# A nanobody against a helix-turn-helix transcriptional regulator

Target, a helix-turn-helix transcriptional regulator from Actinomycetes: MSTTVEPLTVTARRWAHGWELIISEDDATQVRSLAHARQQVRDYLDTIDPDTDHSEVEIRLIPEEGADQIEQARRARQEAEAAEAQAAQAIREVVADLRHRRGYSITDTAALLGLSRGRISQLEQARSRAA

Starting nanobody, numbered sequentially along the chain: QVQLVESGGGLVQAGGSLRLSCAASGSNFSIIVMGWYRQAPGKQRELVAVINNKGKTNYADSVEGRSTISSDNAKNTVYLQLSSLKPEDTAVYYCNAKIRDYDSGGEKERYWGQGTQVTVSS

The predicted pose of the binder on its target:
């Protein structure tokens, strides 16, 4: 039913003894290590807002410093993953066209695409898992 | 309207203990969560501890093991016991409550106390 739920953005502010986790103007909590930040935020939310289920809330940690660089890297990674998925689909479609519609051998298909014969076989197998 | 009244602050020697109290008063409300935040000069307000109406608590790491928050639900009052106090605990301690206001149709509202000074000397 629901598609994407907007993640809860939590600002991580470094201070002398750990990290302040700022959720909103009136809501903050703390950890010594960011490894535990998401659980600490969920525990805090469960405490201050007990009528809402927070177990599935996506928490996005944004540091006060370096946030722009981290965001830029995250976006670049997402774009690369999407491009890889598109390329994988395009290659499977080309292999299917050459092998089955045009009737080219595995050897000739591999030569045309610059791939190994084993790779062509793998791409044909992965076709049955596309859904 | 709901009013929060803090008490129990003051001057204490390092290594000592202090008990803060905060009572919520007003008409036709119920407490969802109450607790304590603190602010030292030149610093931002930070969490100390909160407790909700089901007894669940959350503590800042800075006071973990040195603080206990508790509530008396019949009196709409929360208590913060601080022990092993250090000079860096010096701050104004603010009570905060999230309440359901039945005079406003059950809307959730937040209130802050005026603050109570805690000073820890060495």
């Amino acid at each position: 039913m629901s598609t994407t739920v907007e993640p809860l953005t939590v600002t991580a502010r470094r201070w002398a003894h750990g990290w302040e986790l700022i959720i909103s103007e009136d809501d903050a909590t703390q950890v010594r290590s960011l490894a535990h930040a998401r659980q600490q935020v969920r525990d805090y939310l469960d405490t201050i807002d007990p009528d809402t289920d927070h177990s599935e809330v996506e928490i996005r940690l944004i540091p006060e410093e370096g946030a722009d660089q981290i965001e830029q890297a995250r976006r670049a990674r997402q774009e690369a993953e999407a491009a890889e998925a598109q390329a994988a689909q395009a290659i499977r479609e080309v292999v299917a066209d050459l092998r089955h519609r045009r009737g080219y051998s595995i050897t000739d298909t591999a030569a045309l695409l610059g791939l190994s014969r084993g790779r062509i076989s793998q791409l044909e197998q992965a076709r049955s898992r596309a859904a | 309207q709901v009013q929060l009244v803090e008490s129990g602050g003051g001057l204490v020697q390092a290594g000592g203990s202090l008990r803060l109290s905060c009572a919520a008063s007003g008409s036709n409300f119920s407490i969802i969560v109450m607790g304590w935040y603190r602010q030292a000069p030149g610093k931002q307000r930070e969490l100390v501890a909160v407790i909700n109406n089901k007894g669940k608590t959350n503590y800042a790491d800075s006071v973990e093991g040195r603080s206990t928050i508790s509530s008396d639900n019949a009196k709409n009052t929360v208590y913060l016991q601080l022990s092993s106090l250090k000079p860096e605990d010096t701050a104004v301690y603010y009570c905060n409550a999230k309440i359901r206001d039945y005079d406003s149709g059950g809307e959730k509202e937040r209130y802050w106390g005026q603050g109570t000074q805690v000073t820890v000397s060495s």

All structures and binding effects here are computed, not measured, and may be mistaken.

## CDR2 and CDR3

Problem: What happens when the binder takes methionine in place of Val50, arginine in place of Lys98 and histidine in place of Arg110?

Solution: The variant comes out ahead in the prediction and becomes the reference, the design to beat. Val50 touched only the target's Thr47, while the longer methionine also reaches Tyr44 and Ile48. His110 gives up a salt bridge to the target's Asp27, and Arg98 makes one instead. Fuller packing may help, but the three substitutions share the credit.

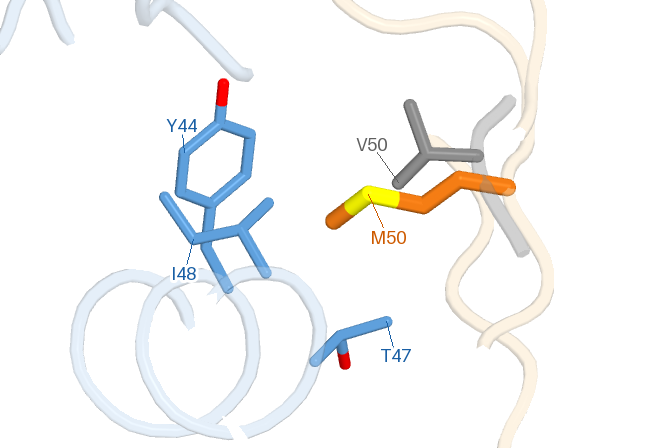
Methionine (orange) in place of Val50 (gray), with target residues Tyr44, Thr47 and Ile48 (blue). Dashes in these pictures mark polar contacts in a single prediction; the text follows the consensus of the predictions, so the two can differ.

Problem: What about arginine in place of Lys54 and tyrosine in place of Asn58, both in CDR2?

Solution: Computed binding is about level, so the reference stays. The nanobody docks differently. Position 54 leaves the target's Pro50 for a salt bridge with Glu20, close to the like-charged Arg13. Position 58 trades the target's Gln40, Asp43 and Thr47 for Asp27, Tyr44 and Ile48. Gains and losses may cancel.

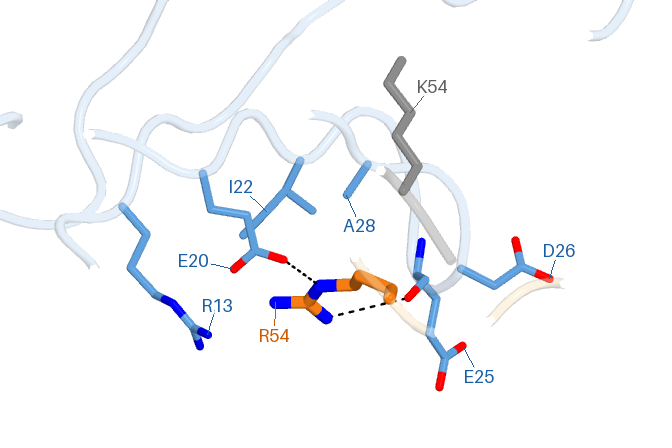
Arginine in place of Lys54 near target Arg13, Glu20 and Ala28, with the old binder laid onto the new pose.

Problem: How does the binder fare with arginine in place of both Lys54 and Lys108?

Solution: The modelled interaction gets weaker, and neither substitution is kept. The pose shifts, again putting Arg54 by the target's Glu20 and Arg13, while position 108 switches its salt bridge from Asp49 to Asp43. The binder's Tyr37 and Gln44 lose contacts, which may outweigh the new pairings.

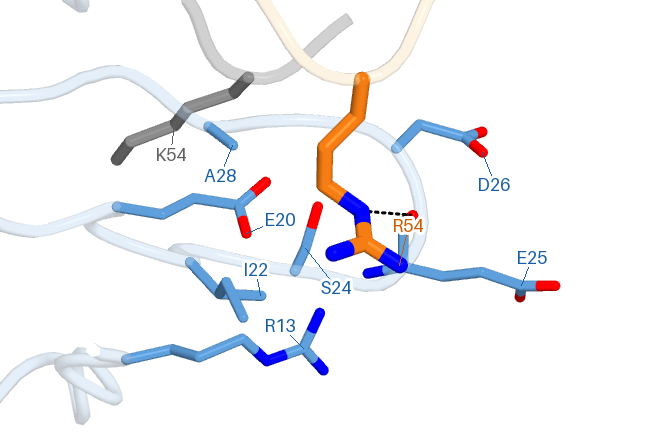
Arginine in place of Lys54 near target Arg13, Glu20 and Glu25, with the old binder laid onto the new pose.

Problem: What if tyrosine in place of Asn58 accompanies arginine in place of Lys108?

Solution: Computed binding goes up, making this the reference. Asparagine packed only against the target's Thr47. The broad tyrosine ring covers Thr29, Gln40, Asp43, Tyr44 and Thr47, spanning a strand and a helix, and Tyr58 hydrogen-bonds to Thr29. Arg108 exchanges the Asp49 salt bridge for a hydrogen bond to the target's Ile48 backbone. The ring is a plausible cause, though it is not tested alone.

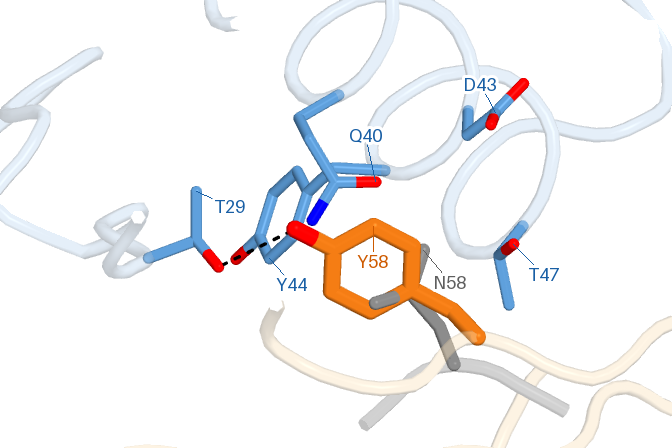
Tyrosine in place of Asn58, with target Thr29, Gln40, Asp43, Tyr44 and Thr47.

## CDR1 and CDR2

Problem: What does the binder do with arginine in place of both Ile32 and Lys54?

Solution: It comes out ahead in the prediction, and both arginines join the reference. Position 32 only grazes the target's Ile48, before and after. Arg54 rests on the target's Pro50 and pairs with Asp51, as lysine does in the preceding design. These contacts do not explain the gain.

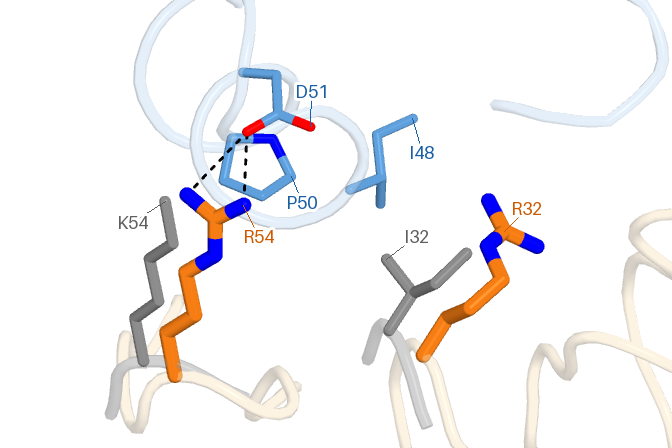
Arginine in place of Ile32 and Lys54, with target Ile48, Pro50 and Asp51.

Problem: What follows from tyrosine in place of Val33 and phenylalanine in place of Tyr58?

Solution: Computed binding goes down sharply, and the reference stands. Tyr33 meets the target's Ile48, as valine did. Phe58 keeps the packing but, lacking a hydroxyl, loses hydrogen bonds to the target's Thr29 and Gln40. The binder's Arg98 also lets go of the target's Asp27 and Tyr44, perhaps because the bulk at 33 disturbs the fit.

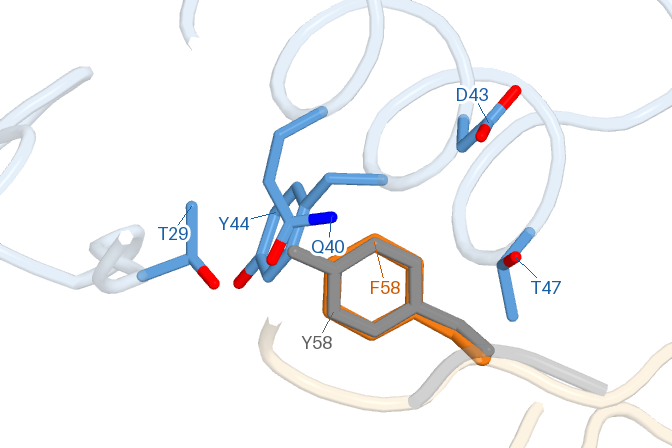
Phenylalanine in place of Tyr58, with target Thr29, Gln40 and Tyr44.

## The binder opposite the target's Tyr44

Problem: What comes of serine in place of Arg54, tryptophan in place of Tyr58 and tyrosine in place of Arg98?

Solution: The variant falls far behind in the prediction and is dropped. No reliable pose emerges, so its contacts are unknown. It removes the charges that paired with the target's Asp51 and Asp27 and enlarges the ring at 58, any of which could matter.

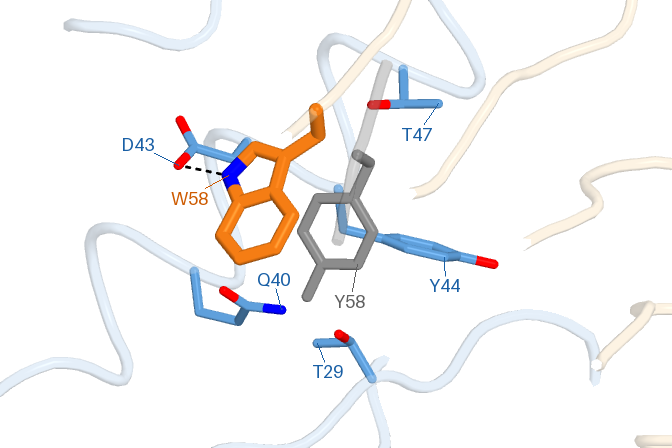
Tryptophan in place of Tyr58, with target Thr29, Gln40 and Tyr44.

Problem: How about restoring asparagine in place of Tyr58 and lysine in place of Arg98?

Solution: The modelled interaction gets much weaker, so both reversions are discarded. Asn58 retains only a hydrogen bond to the target's Gln40 and packing on Thr47. Lys98 still pairs with the target's Asp27 but loses hydrogen bonds to Tyr44 and the Asp26 backbone. Charge alone may not replace arginine's branched, hydrogen-bonding tip, and the lost ring probably costs too.

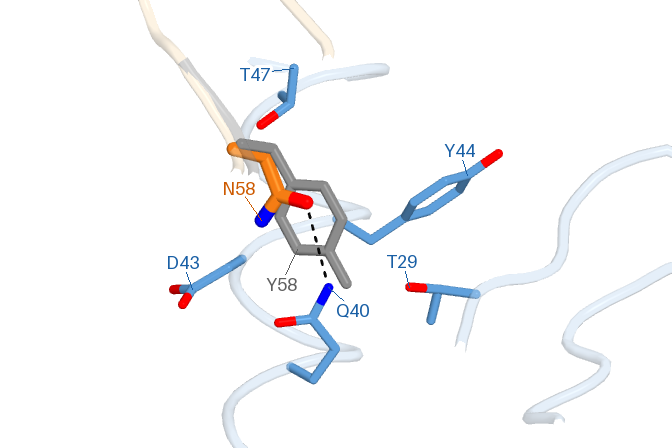
Asparagine in place of Tyr58, with target Gln40, Tyr44 and Thr47.

Problem: What results from arginine in place of Asn52, lysine in place of Arg54 and histidine in place of Tyr58?

Solution: Computed binding drops steeply, leaving the reference unchanged. Asn52 hydrogen-bonded to the target's Thr47 backbone, whereas Arg52 lies against Pro50. Lys54 has no lasting contact, possibly displaced by its new neighbour. His58 adds a hydrogen bond to the target's Asp43 but stops packing on Thr29.

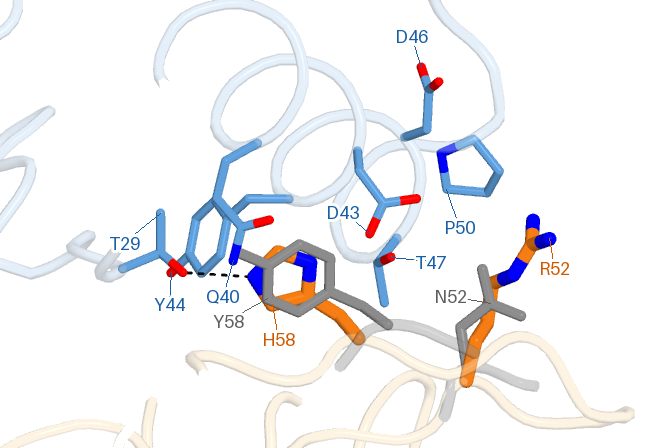
Histidine in place of Tyr58 and arginine in place of Asn52, with target Thr29, Asp43, Thr47 and Pro50.

## Position 58 and the target's Asp26 and Asp51

Problem: What is the effect of phenylalanine in place of Tyr58 with glycine in place of Glu109?

Solution: The variant comes out behind in the prediction and is set aside. Phe58 loses both hydrogen bonds and its contact with the target's Thr29. Glu109 lay against the target's Asp26, but glycine makes no steady contact, and the binder's His110 loses its bond to that residue's backbone. Glycine may loosen CDR3.

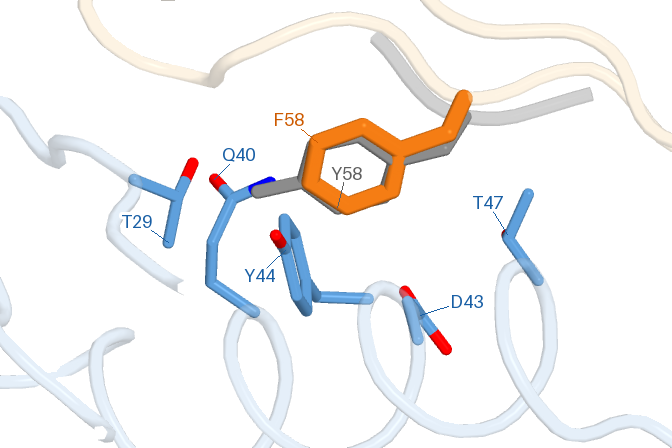
Phenylalanine in place of Tyr58, with target Thr29, Gln40 and Asp43.

Problem: And lysine in place of Arg54, phenylalanine in place of Tyr58 and proline in place of Glu109?

Solution: The modelled interaction weakens, so the reference holds. Lys54 keeps the salt bridge to the target's Asp51, Pro109 still touches Asp26, and Phe58 packs as tyrosine did, without its hydrogen bonds. The contacts leave the cause uncertain.

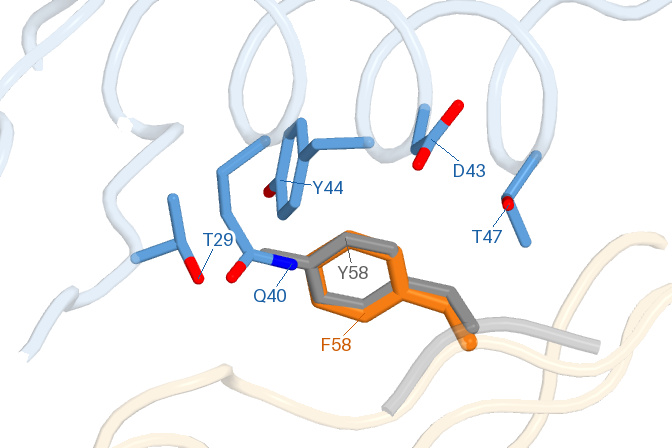
Phenylalanine in place of Tyr58, with target Thr29, Tyr44 and Thr47.

Problem: What about just lysine in place of Arg54 and phenylalanine in place of Tyr58?

Solution: Computed binding is essentially unchanged, and the reference is retained. The Asp51 salt bridge and the ring's packing on the target survive, so the lost hydroxyl seems dispensable. The previous variant differs only by Pro109, which points to proline as its liability, perhaps by constraining the loop. It also casts suspicion on Tyr33 and Gly109, the earlier partners of Phe58.

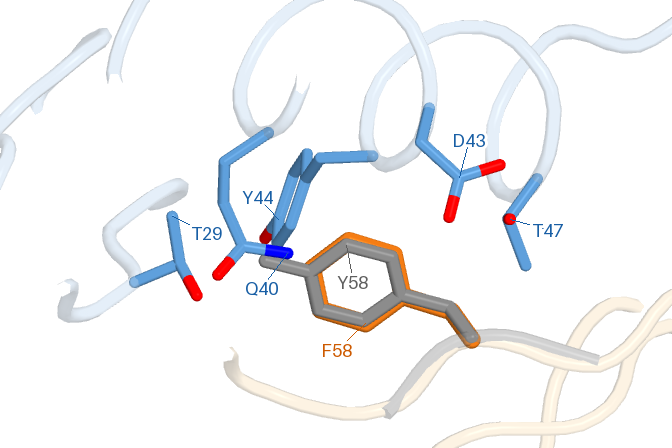
Phenylalanine in place of Tyr58, with target Gln40, Asp43 and Tyr44.

## The binder around the target's Thr47 and Pro50

Problem: How does tyrosine in place of both Asn52 and Thr57 fare?

Solution: It lands far behind in the prediction and is not kept. The pose is too uncertain to read. Thr57 only brushed the target's Thr47, while Asn52 packed against it and hydrogen-bonded to its backbone. A large ring may not fit that close contact.

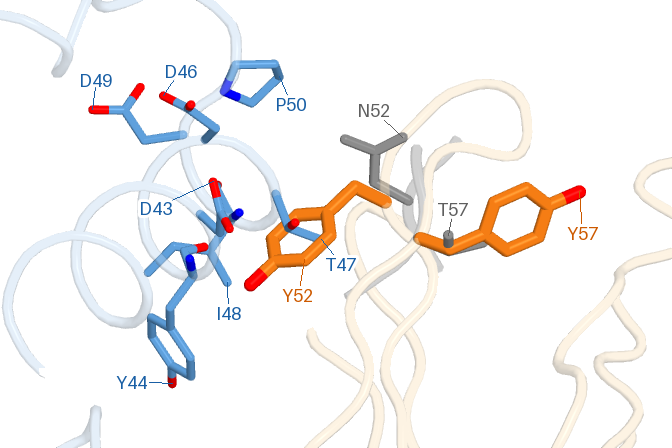
Tyrosine in place of Asn52 and Thr57 near target Thr47 and Pro50, with the variant laid onto the reference's pose.

Problem: What happens with isoleucine in place of Arg54 and aspartate in place of Lys56?

Solution: Computed binding goes far down, and the variant is dropped. It has no dependable pose. Isoleucine cannot form the salt bridge with the target's Asp51. Lys56 hydrogen-bonded to the target's Thr47, and an aspartate there might be repelled by nearby Asp43 and Asp46.

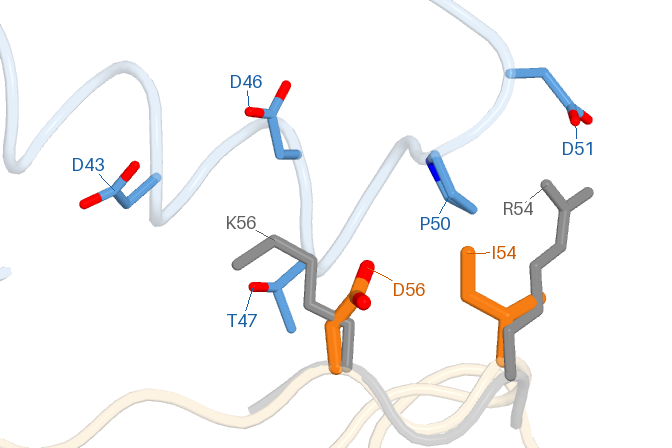
Isoleucine in place of Arg54 and aspartate in place of Lys56 near target Asp43, Asp46, Thr47 and Asp51, with the variant laid onto the reference's pose.

Problem: What of tyrosine in place of Asn52, proline in place of Tyr58 and valine in place of Arg98?

Solution: The modelled interaction becomes far weaker, and the reference remains. No trustworthy docking is found. The side chains that held the target's Thr47 backbone, covered its Tyr44 and paired with its Asp27 all disappear together, so blame cannot be divided.

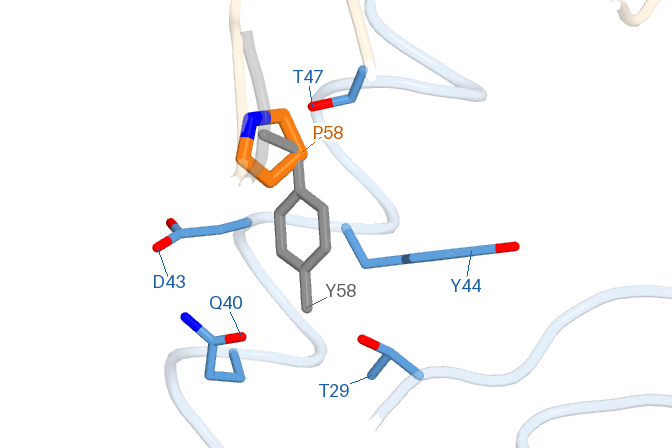
Proline in place of Tyr58 near target Thr29, Tyr44 and Thr47, with the variant laid onto the reference's pose.

Problem: What does the binder do with glutamate in place of Arg54, phenylalanine in place of Tyr58 and methionine in place of His110?

Solution: It comes out far behind in the prediction and is not adopted. Glu54 still touches the target's Pro50 but now faces Asp51 with a like charge. Met110 touches the target's Asp26 without histidine's hydrogen bond. Phe58 keeps its packing and was tolerated before, so charge repulsion and the change at 110 are likelier causes.

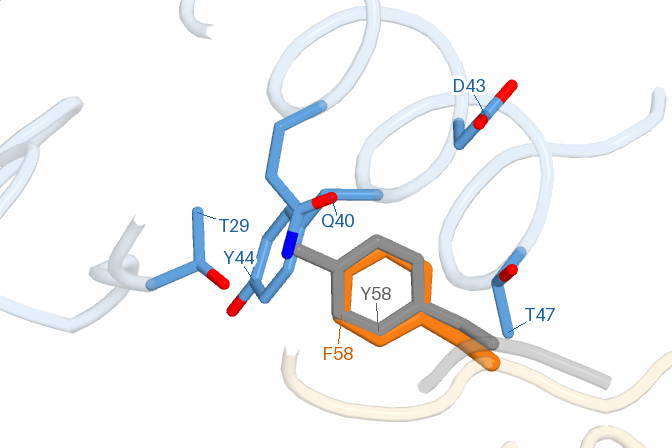
Phenylalanine in place of Tyr58, with target Thr29, Gln40 and Thr47.

## The whole interface

The best design carries Arg32, Met50, Arg54, Tyr58, Arg98, Arg108 and His110. It is far ahead of the start in the prediction, with a confidently modelled interface.

Its sequence: QVQLVESGGGLVQAGGSLRLSCAASGSNFSIRVMGWYRQAPGKQRELVAMINNRGKTYYADSVEGRSTISSDNAKNTVYLQLSSLKPEDTAVYYCNARIRDYDSGGEREHYWGQGTQVTVSS

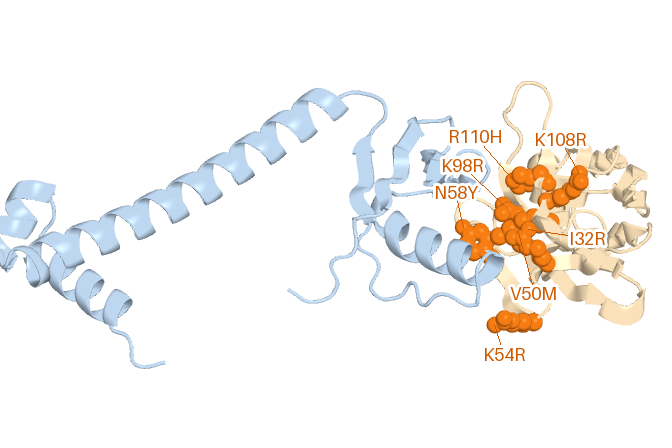
The final complex, with the target pale blue, the binder pale orange and side chains that differ from the start as orange spheres.

The predictions favor covering the target's helix around Tyr44, Thr47 and Ile48. That means tyrosine or phenylalanine at binder position 58 and methionine at 50, flanked by compact Val33 and Asn52. They also favor positive charge opposite the target's acids: arginine or lysine at 54 for Asp51, and arginine at 98 for Asp27. The binder's Lys56 holds the target's Thr47, Glu109 and His110 meet its Asp26, and framework residues Asp61 and Ser62 hydrogen-bond around its Gln30.

The predictions disfavor proline at binder position 109 and probably glycine there. Bulk at 33 or 52, acids at 54 or 56, loss of Arg98 and loss of the six-membered ring of tyrosine or phenylalanine at 58 also look best avoided, though each appears only alongside other substitutions.